Scientist: A leucine on one of the target's helices lies right where this nanobody's binding loops, the CDRs, converge. The target is the UPF0125 protein DCG72_07230 from Gammaproteobacteria, and I number each chain sequentially, without an antibody scheme.

The target sequence: MADLSAEVCFASPQSQALMPITVTQGTSIRTAVMASLLPSMFPDYDFSCLPCGVFGQVVDDARQVQAGDRIEVYRPLINDPKARRRNRAGR

The starting nanobody: EVQLVESGGGLVQPGGSLRLSCAASGFTFRTYLMSWVRQAPGKGLEWIGRIDVGGKTRYNPSLKSLVTISRDNSKNTLYLQMNSLRAEDTATYYCARTVLVITPDGSSSSDRFEYWGQGTTVTVSS

Predicted starting complex, target first:
Amino acid sequence: MADLSAEVCFASPQSQALMPITVTQGTSIRTAVMASLLPSMFPDYDFSCLPCGVFGQVVDDARQVQAGDRIEVYRPLINDPKARRRNRAGR
Amino acid sequence: EVQLVESGGGLVQPGGSLRLSCAASGFTFRTYLMSWVRQAPGKGLEWIGRIDVGGKTRYNPSLKSLVTISRDNSKNTLYLQMNSLRAEDTATYYCARTVLVITPDGSSSSDRFEYWGQGTTVTVSS
């Protein structure tokens, strides 16, 4: 059972975090995000529903984490009238 | 190269206080969880606590009232304040760079200590 090195990151208007994590093989993107420290560090955001990406591209929640991934959690664009259309690829 | 250098240990009387320091270099200190552990003579490692990237701490419940962990990211330094020291607190104290290990079910995350310092020895004796 292999351990994989990865990172998680998130930025709000007030603060940002980037943290190394280790996941065991078979861990999904959403599981890694929810089990990380991000939800406790940013309690105003619901990490169960925010889109996630790797290398700038939105990915499915069920995608398995791979070694070297930087898992990016994206906040909503509150003032962007196109925000409802940005995440069709991430379902 | 990753380096962790503990300092501040020494001889202290029972009931005394001591602050230990851990100077970190060779990595981006502010992005890592950091932990303190100790090893009393003839015993295994005992977890003291950790501090996360935002400064939130968790402690071994048996030590919670005696210790405080803090960090200064501008100085790449981790601290352990110990109060009301007893003879059983005699040990070598280590700081450790720490990452979370996350499993597929998400309910069993744990800390992994990736790198350790050489330790600093605290002796509590009259």

How do they fit together?

Colleague: The structures are computed, not measured, so every effect on binding is a prediction. That leucine is target L37, which meets binder L33, D52 and L100. CDR3 also pairs its backbone with a target strand, hydrogen-bonding to T22 and T24.

Scientist: How would you characterise the impact on the bound state of I to M at position 102 with P to S at position 104?

Colleague: The bound state is predicted to be greatly destabilised. In the starting CDR3, I102 nestles against target I21, A32, A35 and S36 while its backbone bonds to target T22 and T24. Binder P104 rests on target G26 and T27. The mutant has no reliable pose, so its contacts are unknown. Losing a branched side chain and a rigid ring may loosen the loop, but neither change can be blamed alone.

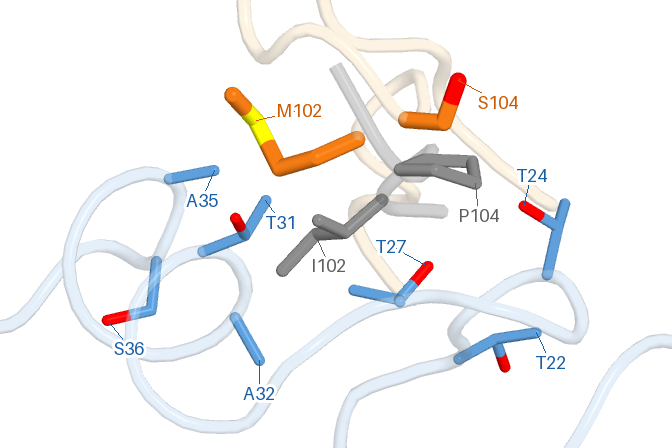
I to M at position 102 and P to S at position 104, overlaid on the earlier pose, with old side chains gray, new ones orange and target residues, including T27, A32 and S36, blue. Only one of the repeated predictions is pictured each time, with dashes for its possible hydrogen bonds; the text goes by what most predictions agree on, which may be fewer bonds.

Scientist: Does L to M at position 33 reduce the binder's affinity for the target?

Colleague: Yes, it reduces the predicted affinity. L33 in CDR1 leans on target L37, whereas methionine finds no lasting contact. Both are hydrophobic, so leucine's shape probably matters. The starting design remains the running best.

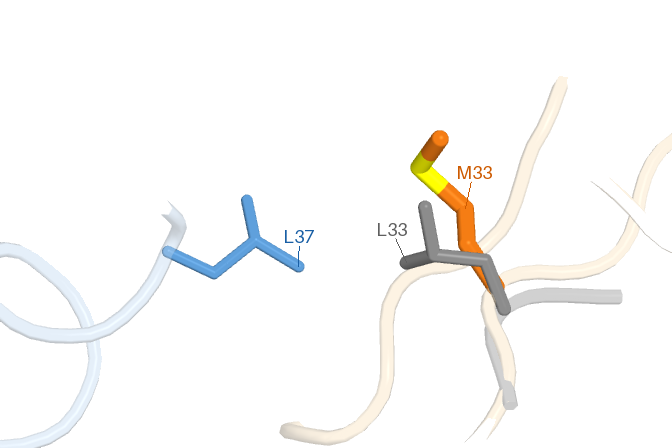
L to M at position 33, beside target L37.

Scientist: Do T to V at position 103 and D to S at position 105 make this a weaker binder?

Colleague: No, predicted binding is about the same. Before and after, position 103 only grazes target T24, T27 and T31, and position 105 grazes target T31. These CDR3 side chains seem peripheral, and neither change is kept.

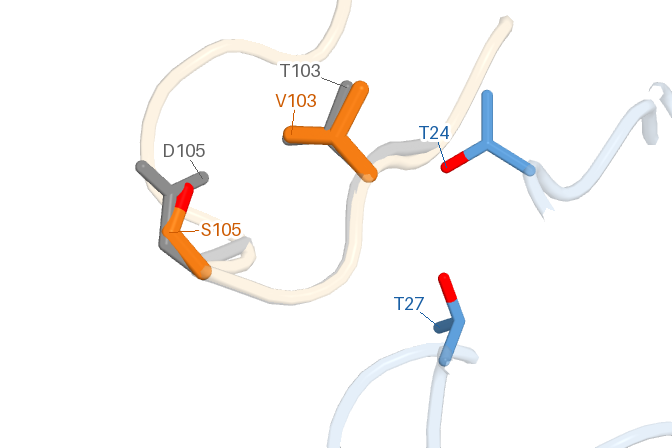
T to V at position 103 and D to S at position 105, near target T24 and T27.

Scientist: Should I expect I to L at position 102 with S to D at position 109 to leave binding intact, or change it?

Colleague: Expect it to change, much for the worse. I102 sits between the target's strand and helix, and S109, further along CDR3, skims target A35. The mutant cannot be placed with confidence. Leucine's different branching may fit badly, or aspartate's charge may be unwelcome beside alanine; the pair leaves that open.

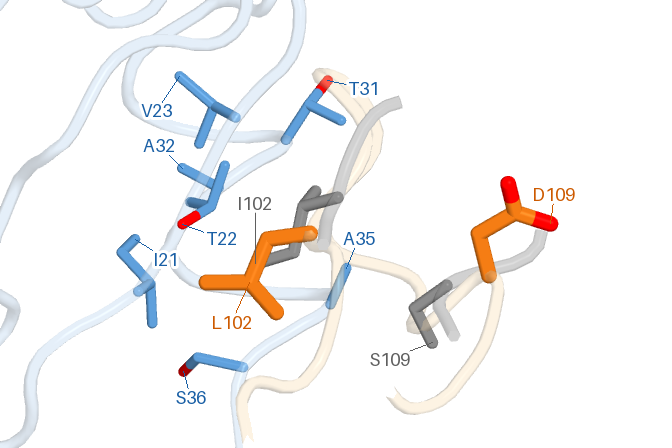
I to L at position 102 and S to D at position 109, overlaid on the earlier pose near target I21, A32, A35 and S36.

Scientist: Does T to I at position 31 help or hurt?

Colleague: It helps predicted binding. This CDR1 residue shifts its contact from target L18 to target P20. Isoleucine replaces a hydroxyl with more hydrocarbon, which plausibly suits this nonpolar stretch of strand. The mutant becomes the running best.

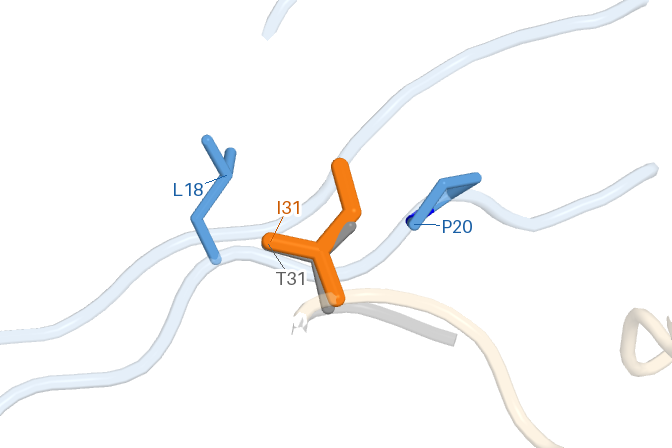
T to I at position 31, with target L18 and P20.

Scientist: What is the expected binding outcome of P to L at position 104?

Colleague: Probably diminished binding. Proline lies against target G26 and T27, while leucine lies against target T24 and G26, and binder I102 additionally reaches target V23. The new contacts apparently fail to make up for losing proline's fit on that target loop.

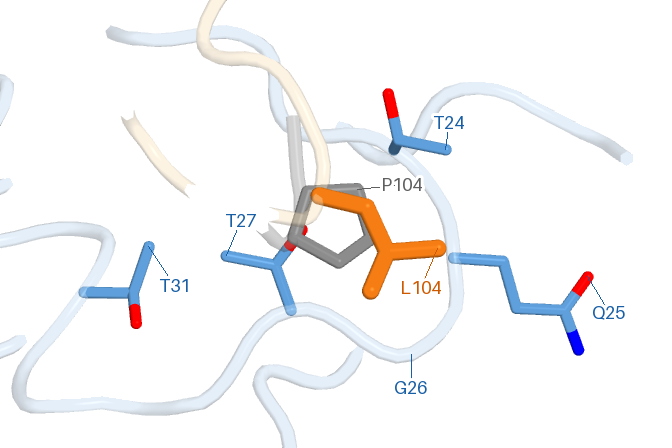
P to L at position 104, near target T24, G26 and T27.

Scientist: How does I to D at position 31 affect the bound state?

Colleague: It is strongly destabilised in the prediction. Isoleucine presses on target P20, but aspartate only brushes target L18, M19 and P20. A carboxylate is costly to strip of water, and these nonpolar residues probably offer little in return.

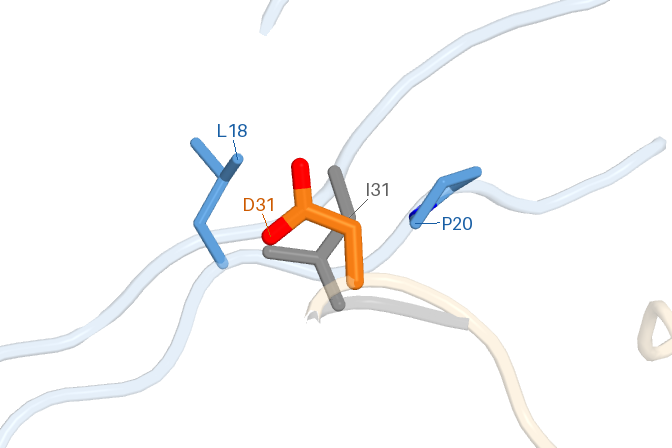
I to D at position 31, with target L18 and P20.

Scientist: Does P to H at position 104 reduce affinity?

Colleague: No, it leaves the predicted affinity roughly as is. Histidine keeps proline's contacts with target G26 and T27 and adds backbone hydrogen bonds with target T24 and T27. Such bonds replace ones to water, which may be why they bring no clear gain. Proline stays, though it seems replaceable.

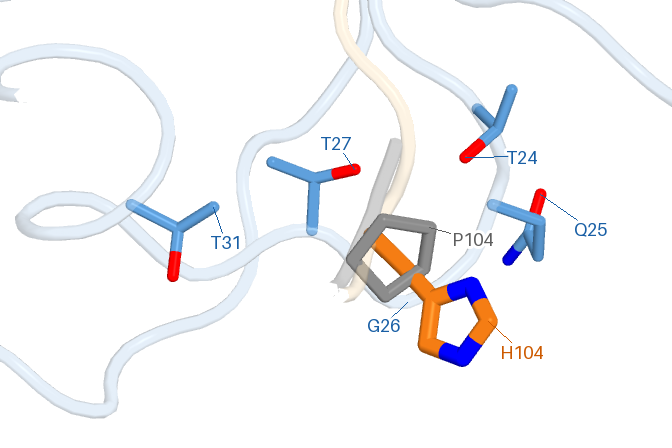
P to H at position 104, near target T24, G26 and T27.

Scientist: Does I to V at position 31 make this a weaker binder?

Colleague: Yes, weaker, as modelled. Valine still meets target P20 and also meets target L18, so the contacts alone don't explain the loss. Isoleucine's extra carbon may cover the nonpolar surface better.

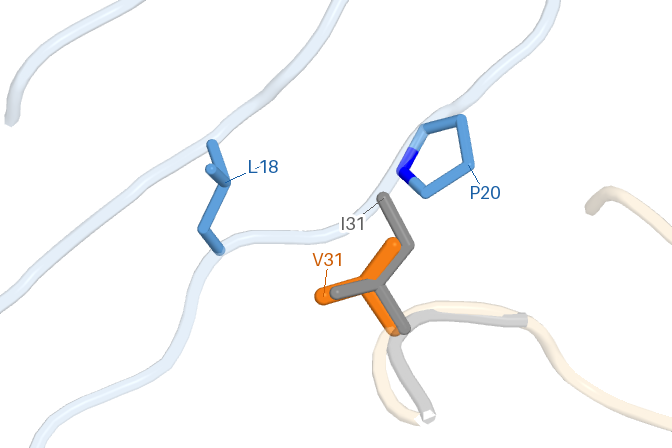
I to V at position 31, with target L18 and P20.

Scientist: Should K to R at position 56 with R to K at position 112 leave binding intact, or change it?

Colleague: They are predicted to change it for the better. K56 in CDR2 has no stable partner, whereas arginine hydrogen-bonds to target S40, including its backbone, and lies against target S40 and M41. In CDR3, position 112 gives up its salt bridge with target D3 and merely skims target T22. Binder P104 also picks up target T24. Arginine's reach and multiple donors offer a plausible explanation, but neither change is isolated. Both enter the running best.

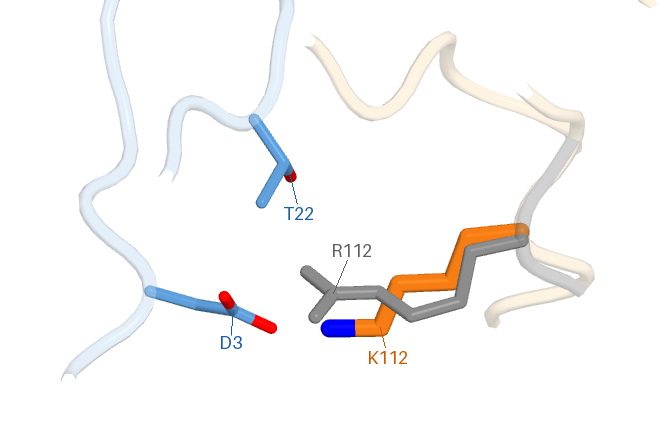
R to K at position 112, with target D3 and T22.

Scientist: Do L to V at position 33 and R to Q at position 50 help or hurt?

Colleague: They hurt predicted binding badly. The shorter valine hardly reaches target L37, and glutamine loses the faint contact that R50 in CDR2 has with it. Binder L100 also lets go of that leucine, and P104 of target T24, although K112 forms a salt bridge with target D3. The pair seems to open up the cluster around target L37.

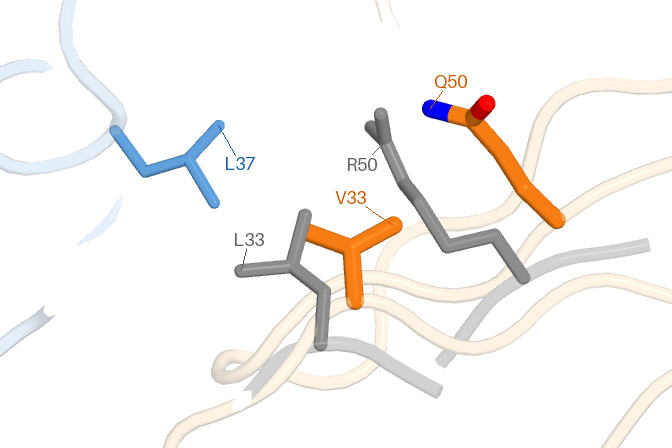
L to V at position 33 and R to Q at position 50, around target L37.

Scientist: What binding outcome is expected from S to G at position 107?

Colleague: Probably unchanged binding. Neither residue at this CDR3 position engages the target consistently, so there appears to be little to lose. Serine stays.

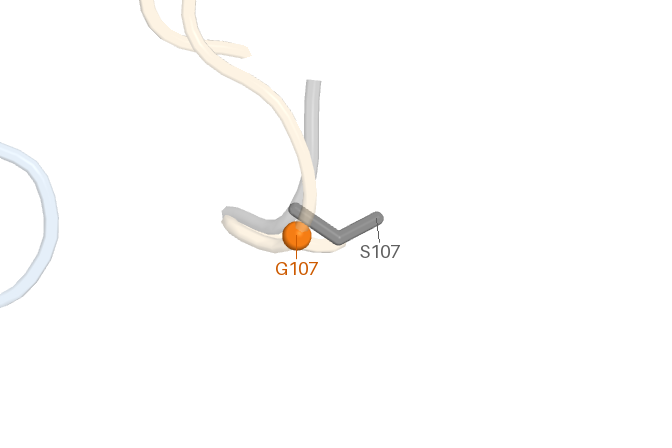
S to G at position 107, with no target residue near enough to draw.

Scientist: How would you characterise the bound state after D to H at position 52 and V to L at position 53?

Colleague: It is predicted to be destabilised. Both CDR2 positions keep their partners, target L37 for position 52 and target M19 and M41 for position 53, while binder P104 loses target T24. That explains little, though the larger side chains may fit less comfortably.

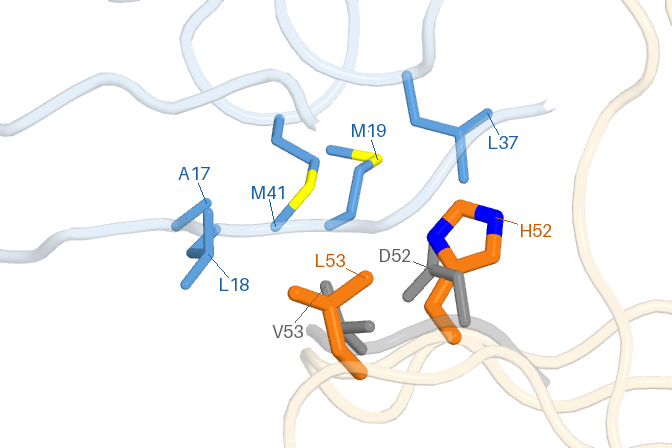
D to H at position 52 and V to L at position 53, near target M19, L37 and M41.

Scientist: Does G to N at position 54 reduce affinity for the target?

Colleague: Yes, the computed affinity falls. Glycine in this CDR2 position only grazes target M41. Asparagine makes fuller contact there, but binder D52 loses target L37. The added bulk may nudge the loop out of place.

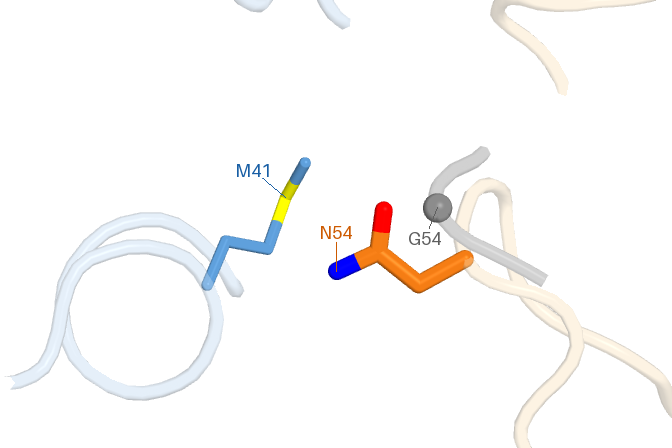
G to N at position 54, beside target M41.

Scientist: Does R to E at position 50 make the nanobody a weaker binder?

Colleague: Yes, it is predicted to be weaker. Arginine brushes target L37, and glutamate holds no contact. Binder L100 loses target L37, V99 moves from target P20 to target T22, and K112 gains a salt bridge with target D3. Since L100 slips in the glutamine-containing mutant too, R50 may help position CDR3.

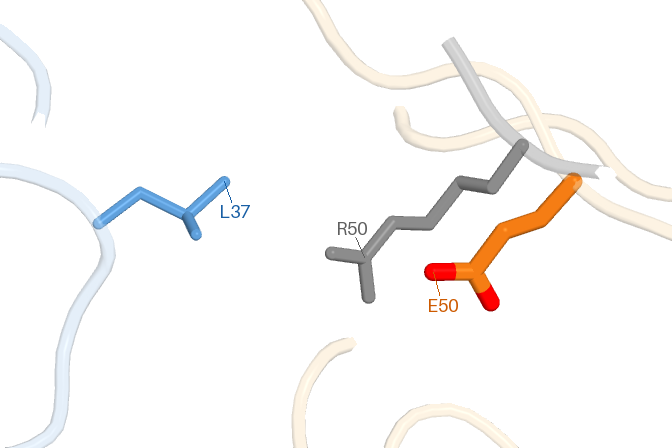
R to E at position 50, near target L37.

Scientist: Should I expect S to F at position 109 to leave binding intact, or change it?

Colleague: Expect a large change for the worse. Serine's light touch on target A35 disappears, phenylalanine finds no steady partner, and binder P104 loses target T24. Those small losses hardly account for the size of the effect; perhaps the bulky ring disturbs the loop's shape.

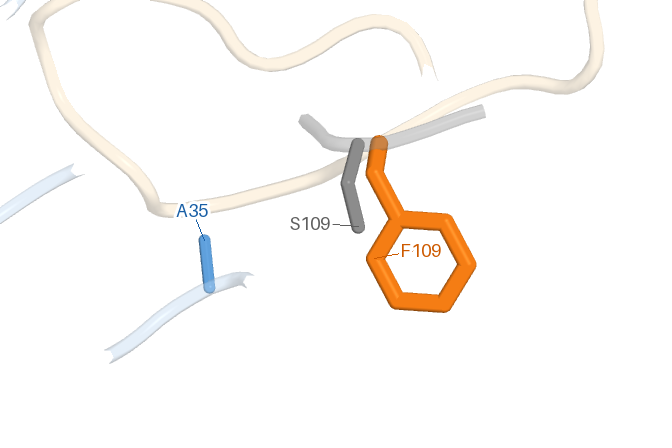
S to F at position 109, near target A35.

Scientist: Do G to A at position 54 and S to P at position 109 help or hurt?

Colleague: They help, according to the prediction. Alanine, like glycine, only skims target M41. Proline settles against target A35, which serine just brushes, while binder P104 loses target T24. Both changes restrict the backbone and might steady their loops, so the credit cannot be divided. Both join the running best.

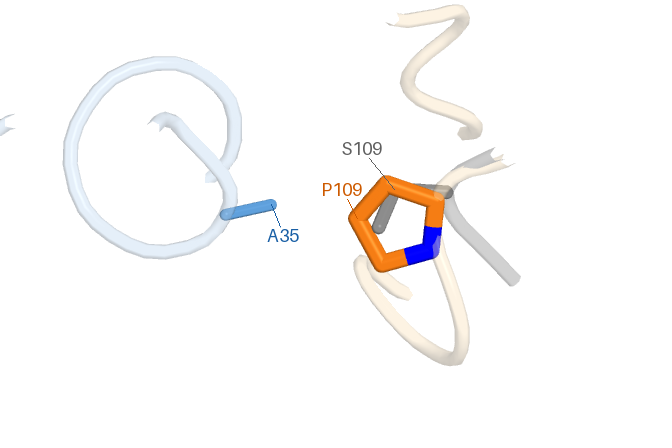
S to P at position 109, beside target A35.

Scientist: What is the expected binding outcome of P to E at position 109?

Colleague: Probably diminished binding. Glutamate gives up proline's contact with target A35 and finds no replacement, although binder P104 regains target T24. With A54 held constant, this suggests that a compact, rigid ring suits the spot better than a long, charged side chain.

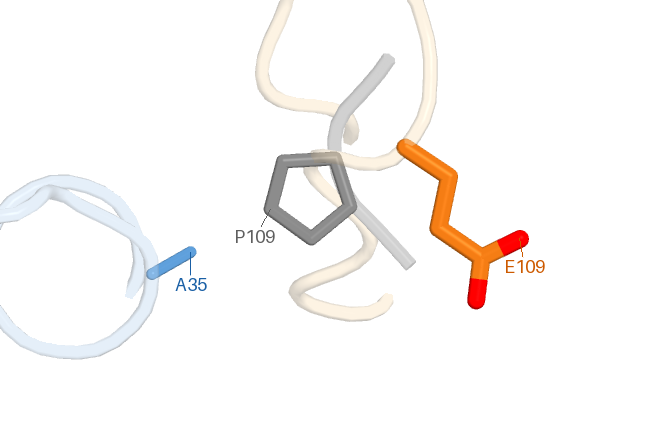
P to E at position 109, near target A35.

Scientist: Which design is best overall?

Colleague: The one carrying T to I at position 31, G to A at position 54, K to R at position 56, S to P at position 109 and R to K at position 112. It is predicted to bind far better than the start, with a confidently modelled interface.

Its sequence: EVQLVESGGGLVQPGGSLRLSCAASGFTFRIYLMSWVRQAPGKGLEWIGRIDVAGRTRYNPSLKSLVTISRDNSKNTLYLQMNSLRAEDTATYYCARTVLVITPDGSSPSDKFEYWGQGTTVTVSS

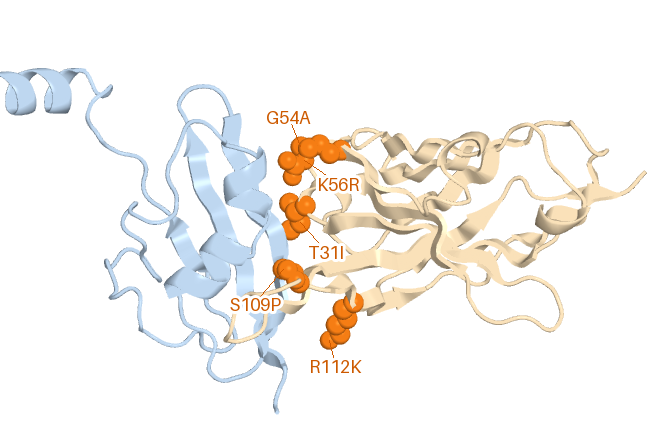
The whole final complex, with the target pale blue, the binder pale orange and side chains that differ from the start as orange spheres.

Scientist: So what does this target want from a binder?

Colleague: The predictions favor closely fitted nonpolar side chains around a backbone pairing. Binder L100 and I102 hydrogen-bond along the target strand, with V101 against target T22 and the isoleucine tucked between strand and helix. They favor isoleucine over threonine, valine or aspartate at position 31, where it joins Y32 and V99 on target P20. Around target L37, they favor keeping binder L33, D52 and L100, with R50 nearby, and V53 facing the target's methionines.

At the edges, the favored design has a small residue at position 54, arginine at 56 bonding to target S40, and proline at 109 against target A35, though those gains come from paired changes. Position 104 accepts proline or histidine, and positions 103, 105 and 107 tolerate the modest changes tried.

The predictions argue against acidic residues at 31, 50 or 109, methionine at 33, asparagine at 54, leucine at 104 and phenylalanine at 109. They also suggest leaving I102 alone, since both mutants that replace it, each with a second change, have no reliable pose.